The surface this antibody Fv covers is a mostly helical face of a Myb-like domain-containing protein from flowering plants (Mesangiospermae). It offers a hydrophobic patch rich in leucine and methionine, bordered by arginines and a proline-containing loop.

Target: MCTFQQSPKKTSEGSNGRTSMREFSEDEETLIAMMFKLVGKRWHLIAGRIPGRTAEEIEMYWTSKYSS

Starting binder: VH: EVQLVQSGAEVKKPGSSVKVSCKASGYTFSQALVSWVRQAPGQGLEWMGEISVENGITYYAQKFQGRVTITADESTSTAYMELSSLRSEDTAVYYCARNHERDSFGAYYWGQGTLVTVSS VL: NFMLTQPHSVSESPGKTVTISCTRSSGSISSNLVQWYQQRPGSAPTTVIYNNTERPSGVPDRFSGSIDSSSNSASLTISGLKTEDEADYYCQSFDVSSGEDVFGGGTKLTVL

Predicted complex (target, then binder):
Amino acid sequence: MCTFQQSPKKTSEGSNGRTSMREFSEDEETLIAMMFKLVGKRWHLIAGRIPGRTAEEIEMYWTSKYSS
Amino acid sequence: EVQLVQSGAEVKKPGSSVKVSCKASGYTFSQALVSWVRQAPGQGLEWMGEISVENGITYYAQKFQGRVTITADESTSTAYMELSSLRSEDTAVYYCARNHERDSFGAYYWGQGTLVTVSS
Amino acid sequence: NFMLTQPHSVSESPGKTVTISCTRSSGSISSNLVQWYQQRPGSAPTTVIYNNTERPSGVPDRFSGSIDSSSNSASLTISGLKTEDEADYYCQSFDVSSGEDVFGGGTKLTVL
């Protein structure tokens, strides 16, 4: 069984205030990466596979993780 | 309104291949996720794989890996599924399906199905 | 890899309500969105619910989908049953570990 919680408990992004969105689980992160390979930056499509997530949340997650 | 029209029924011999086509109407074919699902007589639905038309990236069910190839031709708005090394247990109705264009991965539009009969 | 288990058959009278369950064998049902398909005899499937609860255009609002995390299941509920609802119903979800869509075994709904 894969855990459904990502581990940003280290508060790596919490200082922004705008990153008050709830923690991404390991399954959500895996799904985002898998679907990004399939559909690219079509954030609405990726969000449509993840319960309770918006396209904006997916884009913010991606940008914060991979923007360097 | 999106319509998916599939090629006609086929009768094939064991060991051969079949290529089923799925022609879509609509401007949004390039943005489509097209999936293939089959149903053996009296049985349930079985996912075979999918393609992102825009970039050609595919995912295949492990059961069919190595025997199935899914492709798309944007110029004709047509997706294809080819299944090789056919066996009698590949006798089934083969469906194409695609997502809603805006915001889901699930099958939303379905083709009418293509019966493939594999017999000696 | 997980399985989705549905009852083999259910039956109910016209005008009544039926619920078809779809139980996920491992991992959480809430981790991946659930779709529901209707297949009338001799016909292609049609989508009646996608993304857990959404209805495609043209699907009556007497069809509804829900998720119950405590039983690890999804449900399709059909109220005001009509004889045209007699069909096979399949749930489907996504298995992140394999990258595959998984279908339930299907439920034959009889309207008597």

Binder residues carry VH or VL, and residues without a prefix belong to the target. Numbering runs sequentially along each chain, not by an antibody scheme. All structures and binding changes are a model's predictions for each variant, not measurements. Each step mutates the parent, the best design so far.

At the start, VH Phe105 rests against Met35, Leu45, Ile46 and Arg49, while VL Leu33 covers Gly48 through Pro51. Would VH Phe105Leu with VL Leu33Arg compromise the binder's hold? Unlikely; the predicted hold stays about the same. The arginine hydrogen-bonds to the backbone of Ala47, Gly48, Ile50 and Arg53, but the new leucine only grazes Gly48, so gains and losses may cancel.

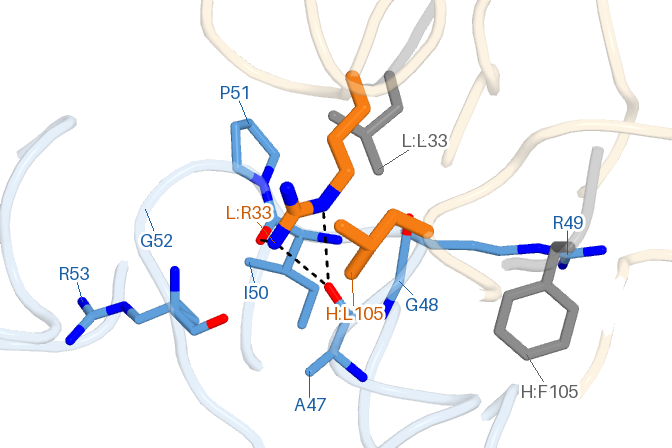
VL Leu33Arg and VH Phe105Leu with Ala47 through Arg53, showing old side chains in gray, new ones in orange and target residues in blue. Dashes in these pictures mark polar contacts in a single prediction; the text goes by what most predictions agree on, which may be fewer bonds.

VH Asn55 hydrogen-bonds to the backbone of Leu38. Would swapping the parent for VH Asn55Thr improve binding? No, a lateral change is predicted. Threonine keeps the bond and adds packing against Val39, perhaps offset by VH Ser52 losing its hydrogen bond to Arg42.

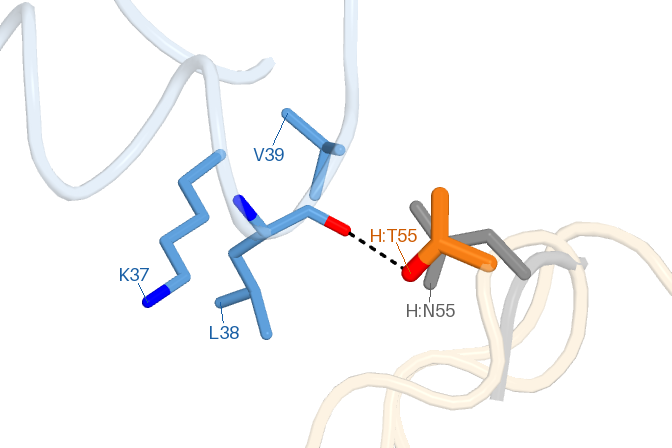
VH Asn55Thr beside Lys37, Leu38 and Val39.

Now pair VH Asn55Thr with VL Leu33Tyr, replacing the leucine over Gly48 through Pro51: gain, loss, or wash? A large predicted gain, and both mutations enter the parent. Tyrosine lies against Gly48, Arg49 and Pro51, and VH Leu33 reaches Leu45, although VL Asp101 loses its salt bridge to Arg49. Since threonine alone changes little, tyrosine probably drives the gain, perhaps because its flat ring suits glycine and proline.

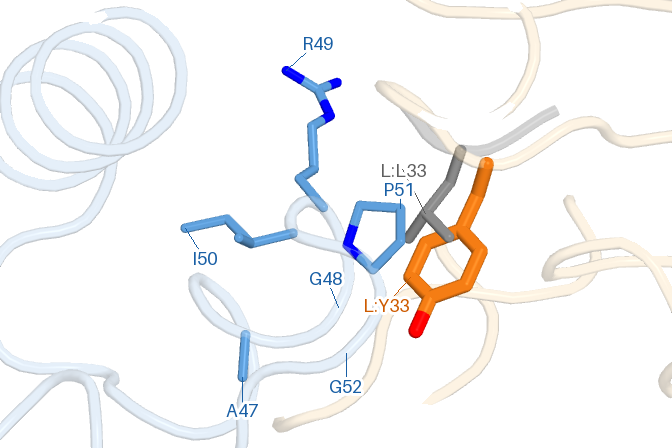
VL Leu33Tyr beside Ala47 through Gly52.

VH Phe105 now contacts Met35, Leu45, Gly48 and Arg49, and VL Ser31 brushes Pro51. Is binding enhanced by VH Phe105Ser with VL Ser31Met? No, it is predicted to be essentially unaltered. Serine gives up the ring's packing, but methionine meets Asp27 and VH His100 hydrogen-bonds to Arg49, which may compensate.

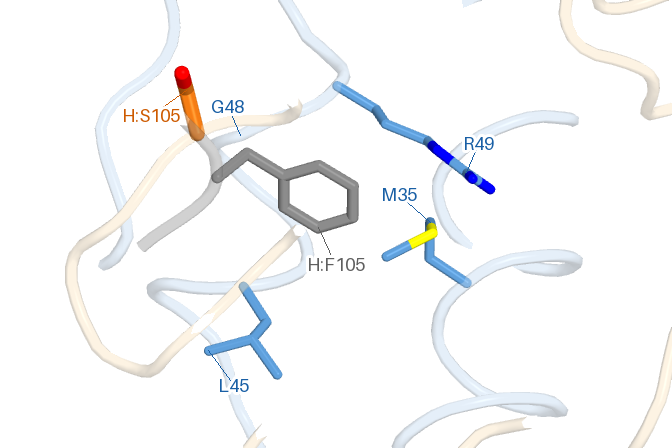
VH Phe105Ser with Met35, Leu45, Gly48 and Arg49.

VH Tyr59 hydrogen-bonds to the Met34 backbone and touches Leu38. Is VH Tyr59Phe worth making, along with VH Phe105Asp at the ring beside Met35 and Leu45? Probably not; binding is predicted to fall. VH Phe59 contacts Met34 and Leu38 but has no hydroxyl for the bond, and the aspartate finds no stable partner on the target. Either loss could be responsible.

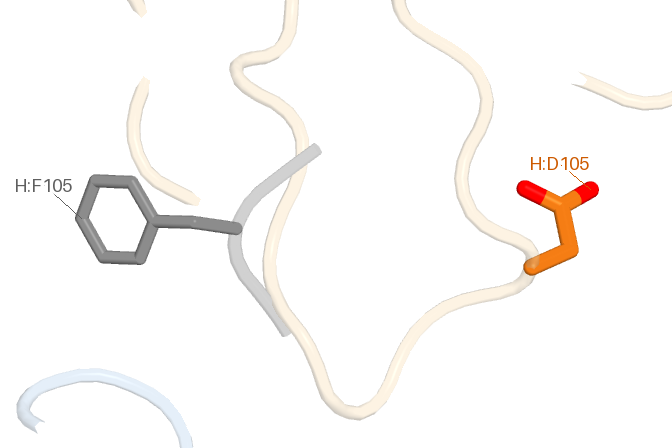
VH Phe105Asp, with the old binder laid onto the new pose and no target residue near enough to draw.

VL Tyr33 lies over Gly48, Arg49 and Pro51. Would VL Tyr33Asn loosen the hold? Yes, a weaker hold is expected. Asparagine hydrogen-bonds to the Gly48 backbone but keeps only the Pro51 packing, suggesting that one polar bond cannot replace broad coverage here.

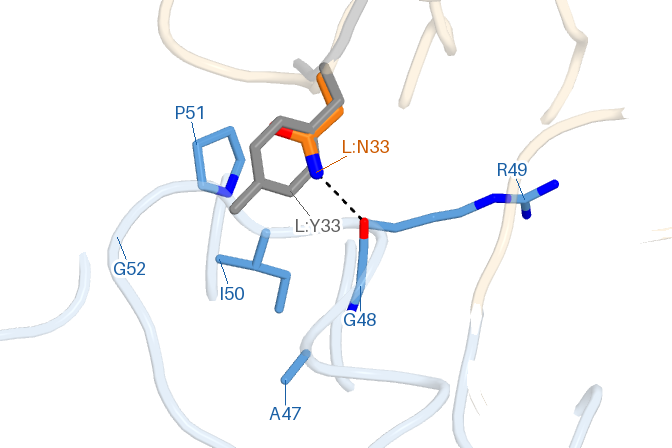
VL Tyr33Asn beside Ala47 through Gly52.

VH Ser52 touches Leu38 and hydrogen-bonds to its backbone, while VH Phe105 still sits against Met35, Leu45, Gly48 and Arg49. Would trading the parent for VH Ser52Gly with VH Phe105Tyr help? Yes, an improvement is predicted, and both mutations are carried forward. The tyrosine settles against His44 and Leu45. Glycine hardly reaches Leu38, but VH Glu50 and VH Thr55 now close around that leucine, and VL Tyr33 hydrogen-bonds to the Gly52 backbone. Removing a side chain may let its neighbours approach.

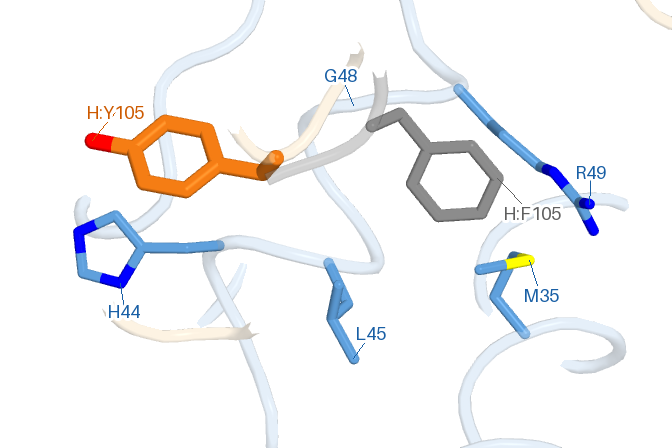
VH Phe105Tyr with Met35, His44, Leu45, Gly48 and Arg49.

This step tries VH Gly52Ser alone, where the glycine only skims Leu38: gain, loss, or wash? A large predicted loss. Serine recovers its hydrogen bond, but VH Glu50 and VH Thr55 lose their Leu38 packing, and VL Tyr33 its bond to the target's Gly52. This points to glycine as the source of the previous gain.

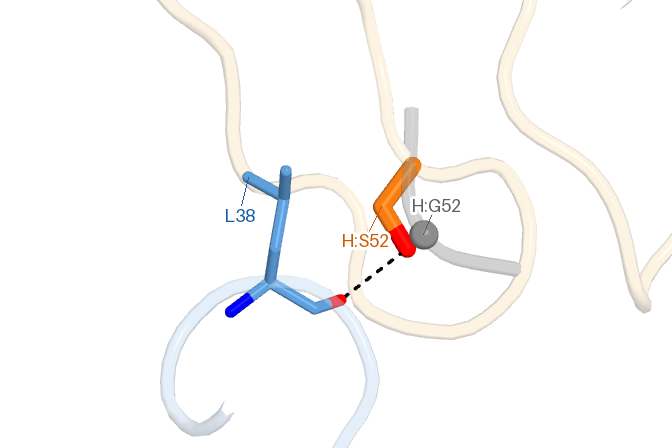
VH Gly52Ser beside Leu38.

Besides that bond to Gly52, the parent's VL Tyr33 contacts Gly48, Ile50 and Pro51. Does VL Tyr33Ile enhance binding? No, modelled binding is about the same. Isoleucine covers Gly48 through Pro51, and VL Asp101 regains its Arg49 salt bridge, possibly balancing the lost bond. The contacts do not explain why isoleucine matches tyrosine when leucine, in an earlier parent, does not.

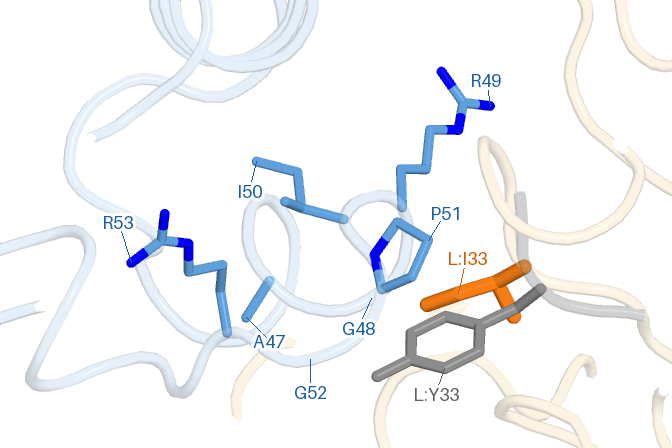
VL Tyr33Ile beside Ala47 through Arg53.

Consider VH Gly52Ala, which adds just a methyl group where glycine scarcely meets Leu38. Worth it? Probably not; binding is predicted to fall sharply. Alanine touches Leu38, but VH Glu50 and VH Thr55 again lose their packing against it. Even a methyl seems to act as a spacer.

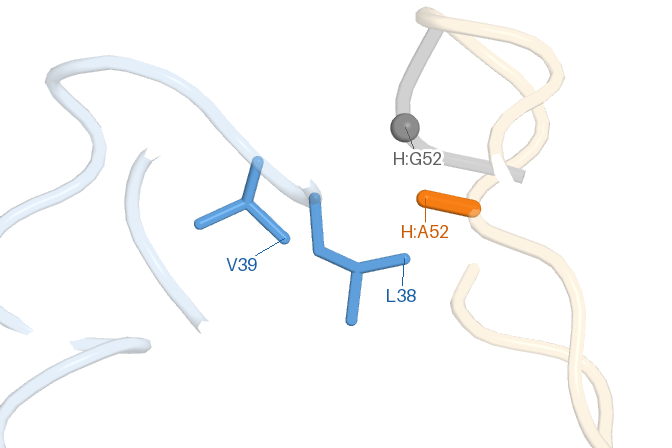
VH Gly52Ala beside Leu38 and Val39.

VH Leu33 nestles against Leu38 and Val39, and VH Glu54 forms a salt bridge with Arg42. Would VH Leu33Asp with VH Glu54Gln compromise the hold? Yes, it is predicted to weaken. Aspartate takes over the salt bridge, while glutamine makes only glancing contact with Arg42. The pair appears to relocate a charge interaction at the cost of hydrophobic packing.

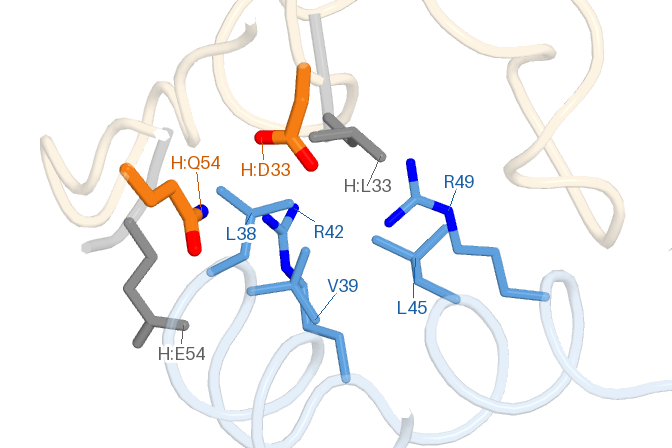
VH Leu33Asp and VH Glu54Gln with Leu38, Val39, Arg42, Leu45 and Arg49.

VH Ile57 leans on Lys37 and Leu38, and VL Phe94 on Leu31, Met34 and Arg49. Would VH Ile57Asp with VL Phe94Asp improve on the parent? No, a major setback is predicted. VL Asp94 forms a salt bridge with Arg49 and VH Asp57 still meets Lys37, but both positions lose their hydrophobic partners. Carboxylates probably suit this greasy patch poorly, though the two effects cannot be separated.

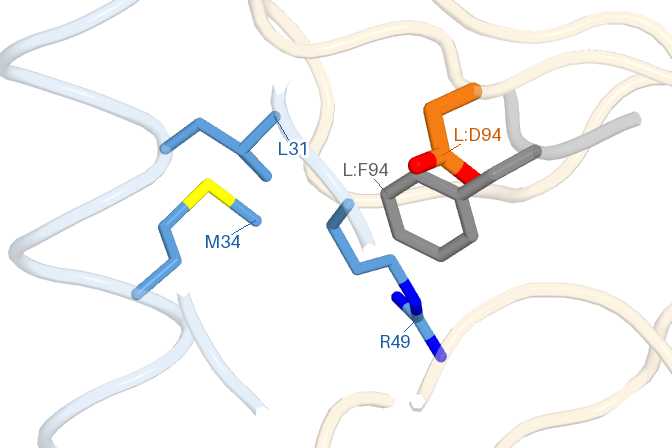
VL Phe94Asp with Leu31, Met34 and Arg49.

VH Glu101 touches Arg42 and hydrogen-bonds to the His44 side chain and the backbone of Trp43, His44 and Leu45. VL Asn32 lightly brushes Leu31, Arg49 and Pro51. Is VH Glu101Ser with VL Asn32Ile a gain, a loss, or a wash? A predicted loss. Isoleucine finds Asp27 and Leu31, but serine makes none of the glutamate's bonds, the pose shifts, and VL Tyr33 slips off Gly48, Ile50 and Gly52. Losing a polar anchor is a plausible cause, although either mutation could move the binder.

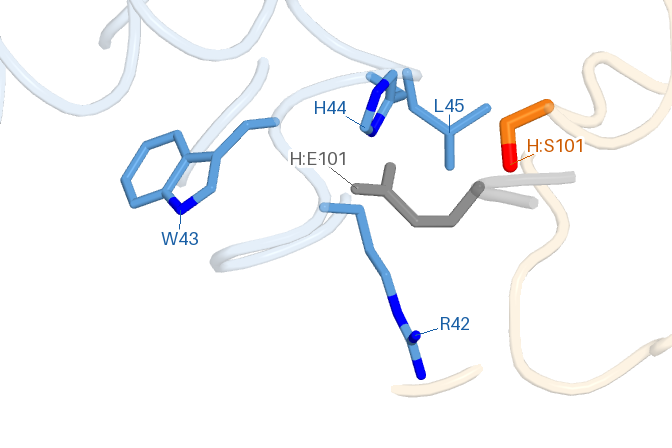
VH Glu101Ser beside Arg42 through Leu45.

Back at Lys37 and Leu38, where VH Ile57 rests, is binding enhanced by VH Ile57Leu? No, essentially no change is expected. Leucine touches the same residues, so the position seems to accept either branching pattern.

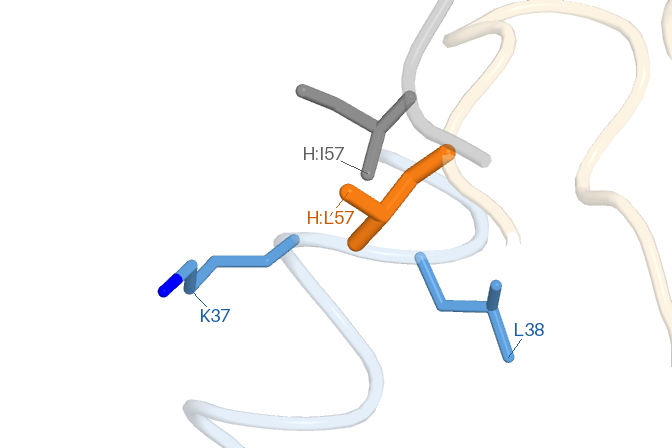
VH Ile57Leu beside Lys37 and Leu38.

What about VH Gly52Trp, putting a double ring where glycine grazes Leu38? Probably not worth it; a steep drop in binding is predicted. Tryptophan reaches Val39, but the binder shifts, and VH Leu33 and VH Glu50 come away from Leu38. As with serine and alanine, a side chain here seems to obstruct the close fit.

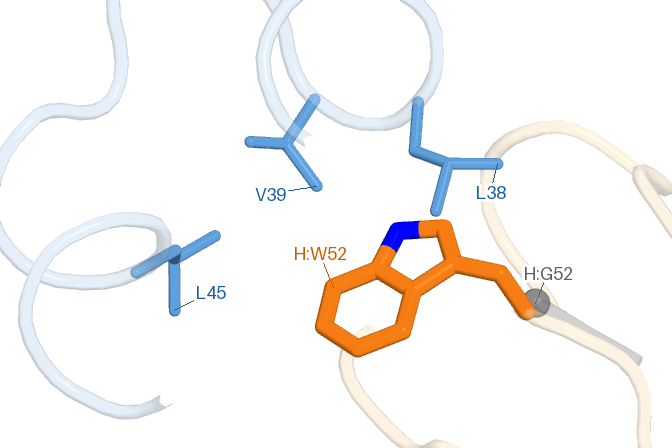
VH Gly52Trp with Leu38, Val39 and Leu45, the old binder laid onto the new pose.

The parent's VL Asp101 makes only faint contact with Arg49. Would VL Asp101Trp compromise the hold? Unlikely; the hold is predicted to tighten, and the mutation is kept. Tryptophan lies against Arg49, VH Arg102 meets His44, and new hydrogen bonds join VH Gln31 to Arg42 and VH Ser104 to Leu45. VL Phe94 leaves Arg49, and VL Tyr33 loses its Gly52 bond. An aromatic face may suit the arginine better than a poorly engaged carboxylate, perhaps through cation–π attraction.

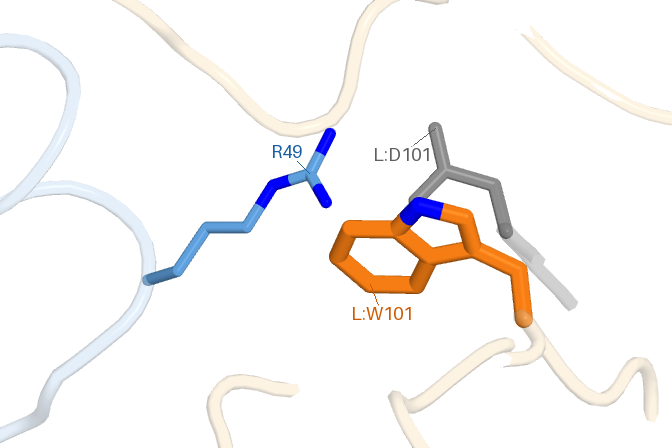
VL Asp101Trp beside Arg49.

The best design overall carries VH Ser52Gly, VH Asn55Thr, VH Phe105Tyr, VL Leu33Tyr and VL Asp101Trp. It is predicted to bind far better than the start, with a confidently modelled interface.

Final binder: VH: EVQLVQSGAEVKKPGSSVKVSCKASGYTFSQALVSWVRQAPGQGLEWMGEIGVETGITYYAQKFQGRVTITADESTSTAYMELSSLRSEDTAVYYCARNHERDSYGAYYWGQGTLVTVSS VL: NFMLTQPHSVSESPGKTVTISCTRSSGSISSNYVQWYQQRPGSAPTTVIYNNTERPSGVPDRFSGSIDSSSNSASLTISGLKTEDEADYYCQSFDVSSGEWVFGGGTKLTVL

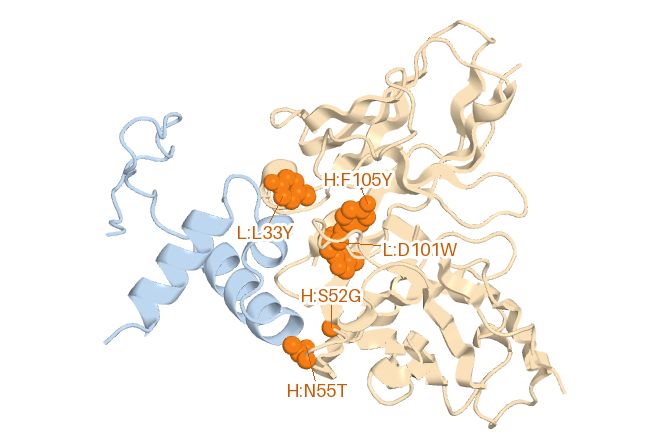
The final complex, with the target pale blue, the binder pale orange and side chains that differ from the start as orange spheres.

Against this target, the predictions favor a close wrap around Leu38: nonpolar side chains at VH 33 and VH 57, supported by VH Glu50, VH Thr55 and VH Tyr59, with glycine at VH 52 leaving them room. They favor tyrosine or isoleucine at VL 33 over Gly48 through Pro51, and tryptophan at VL 101 against Arg49. Paired mutations suggest, less firmly, keeping VL Phe94 on Leu31, VH Glu54 near Arg42 and VH Glu101 near His44, while VH 105 appears more forgiving. The things to avoid are a side chain at VH 52, a small polar residue at VL 33, and aspartates in place of hydrophobic contacts, even when they offer a salt bridge.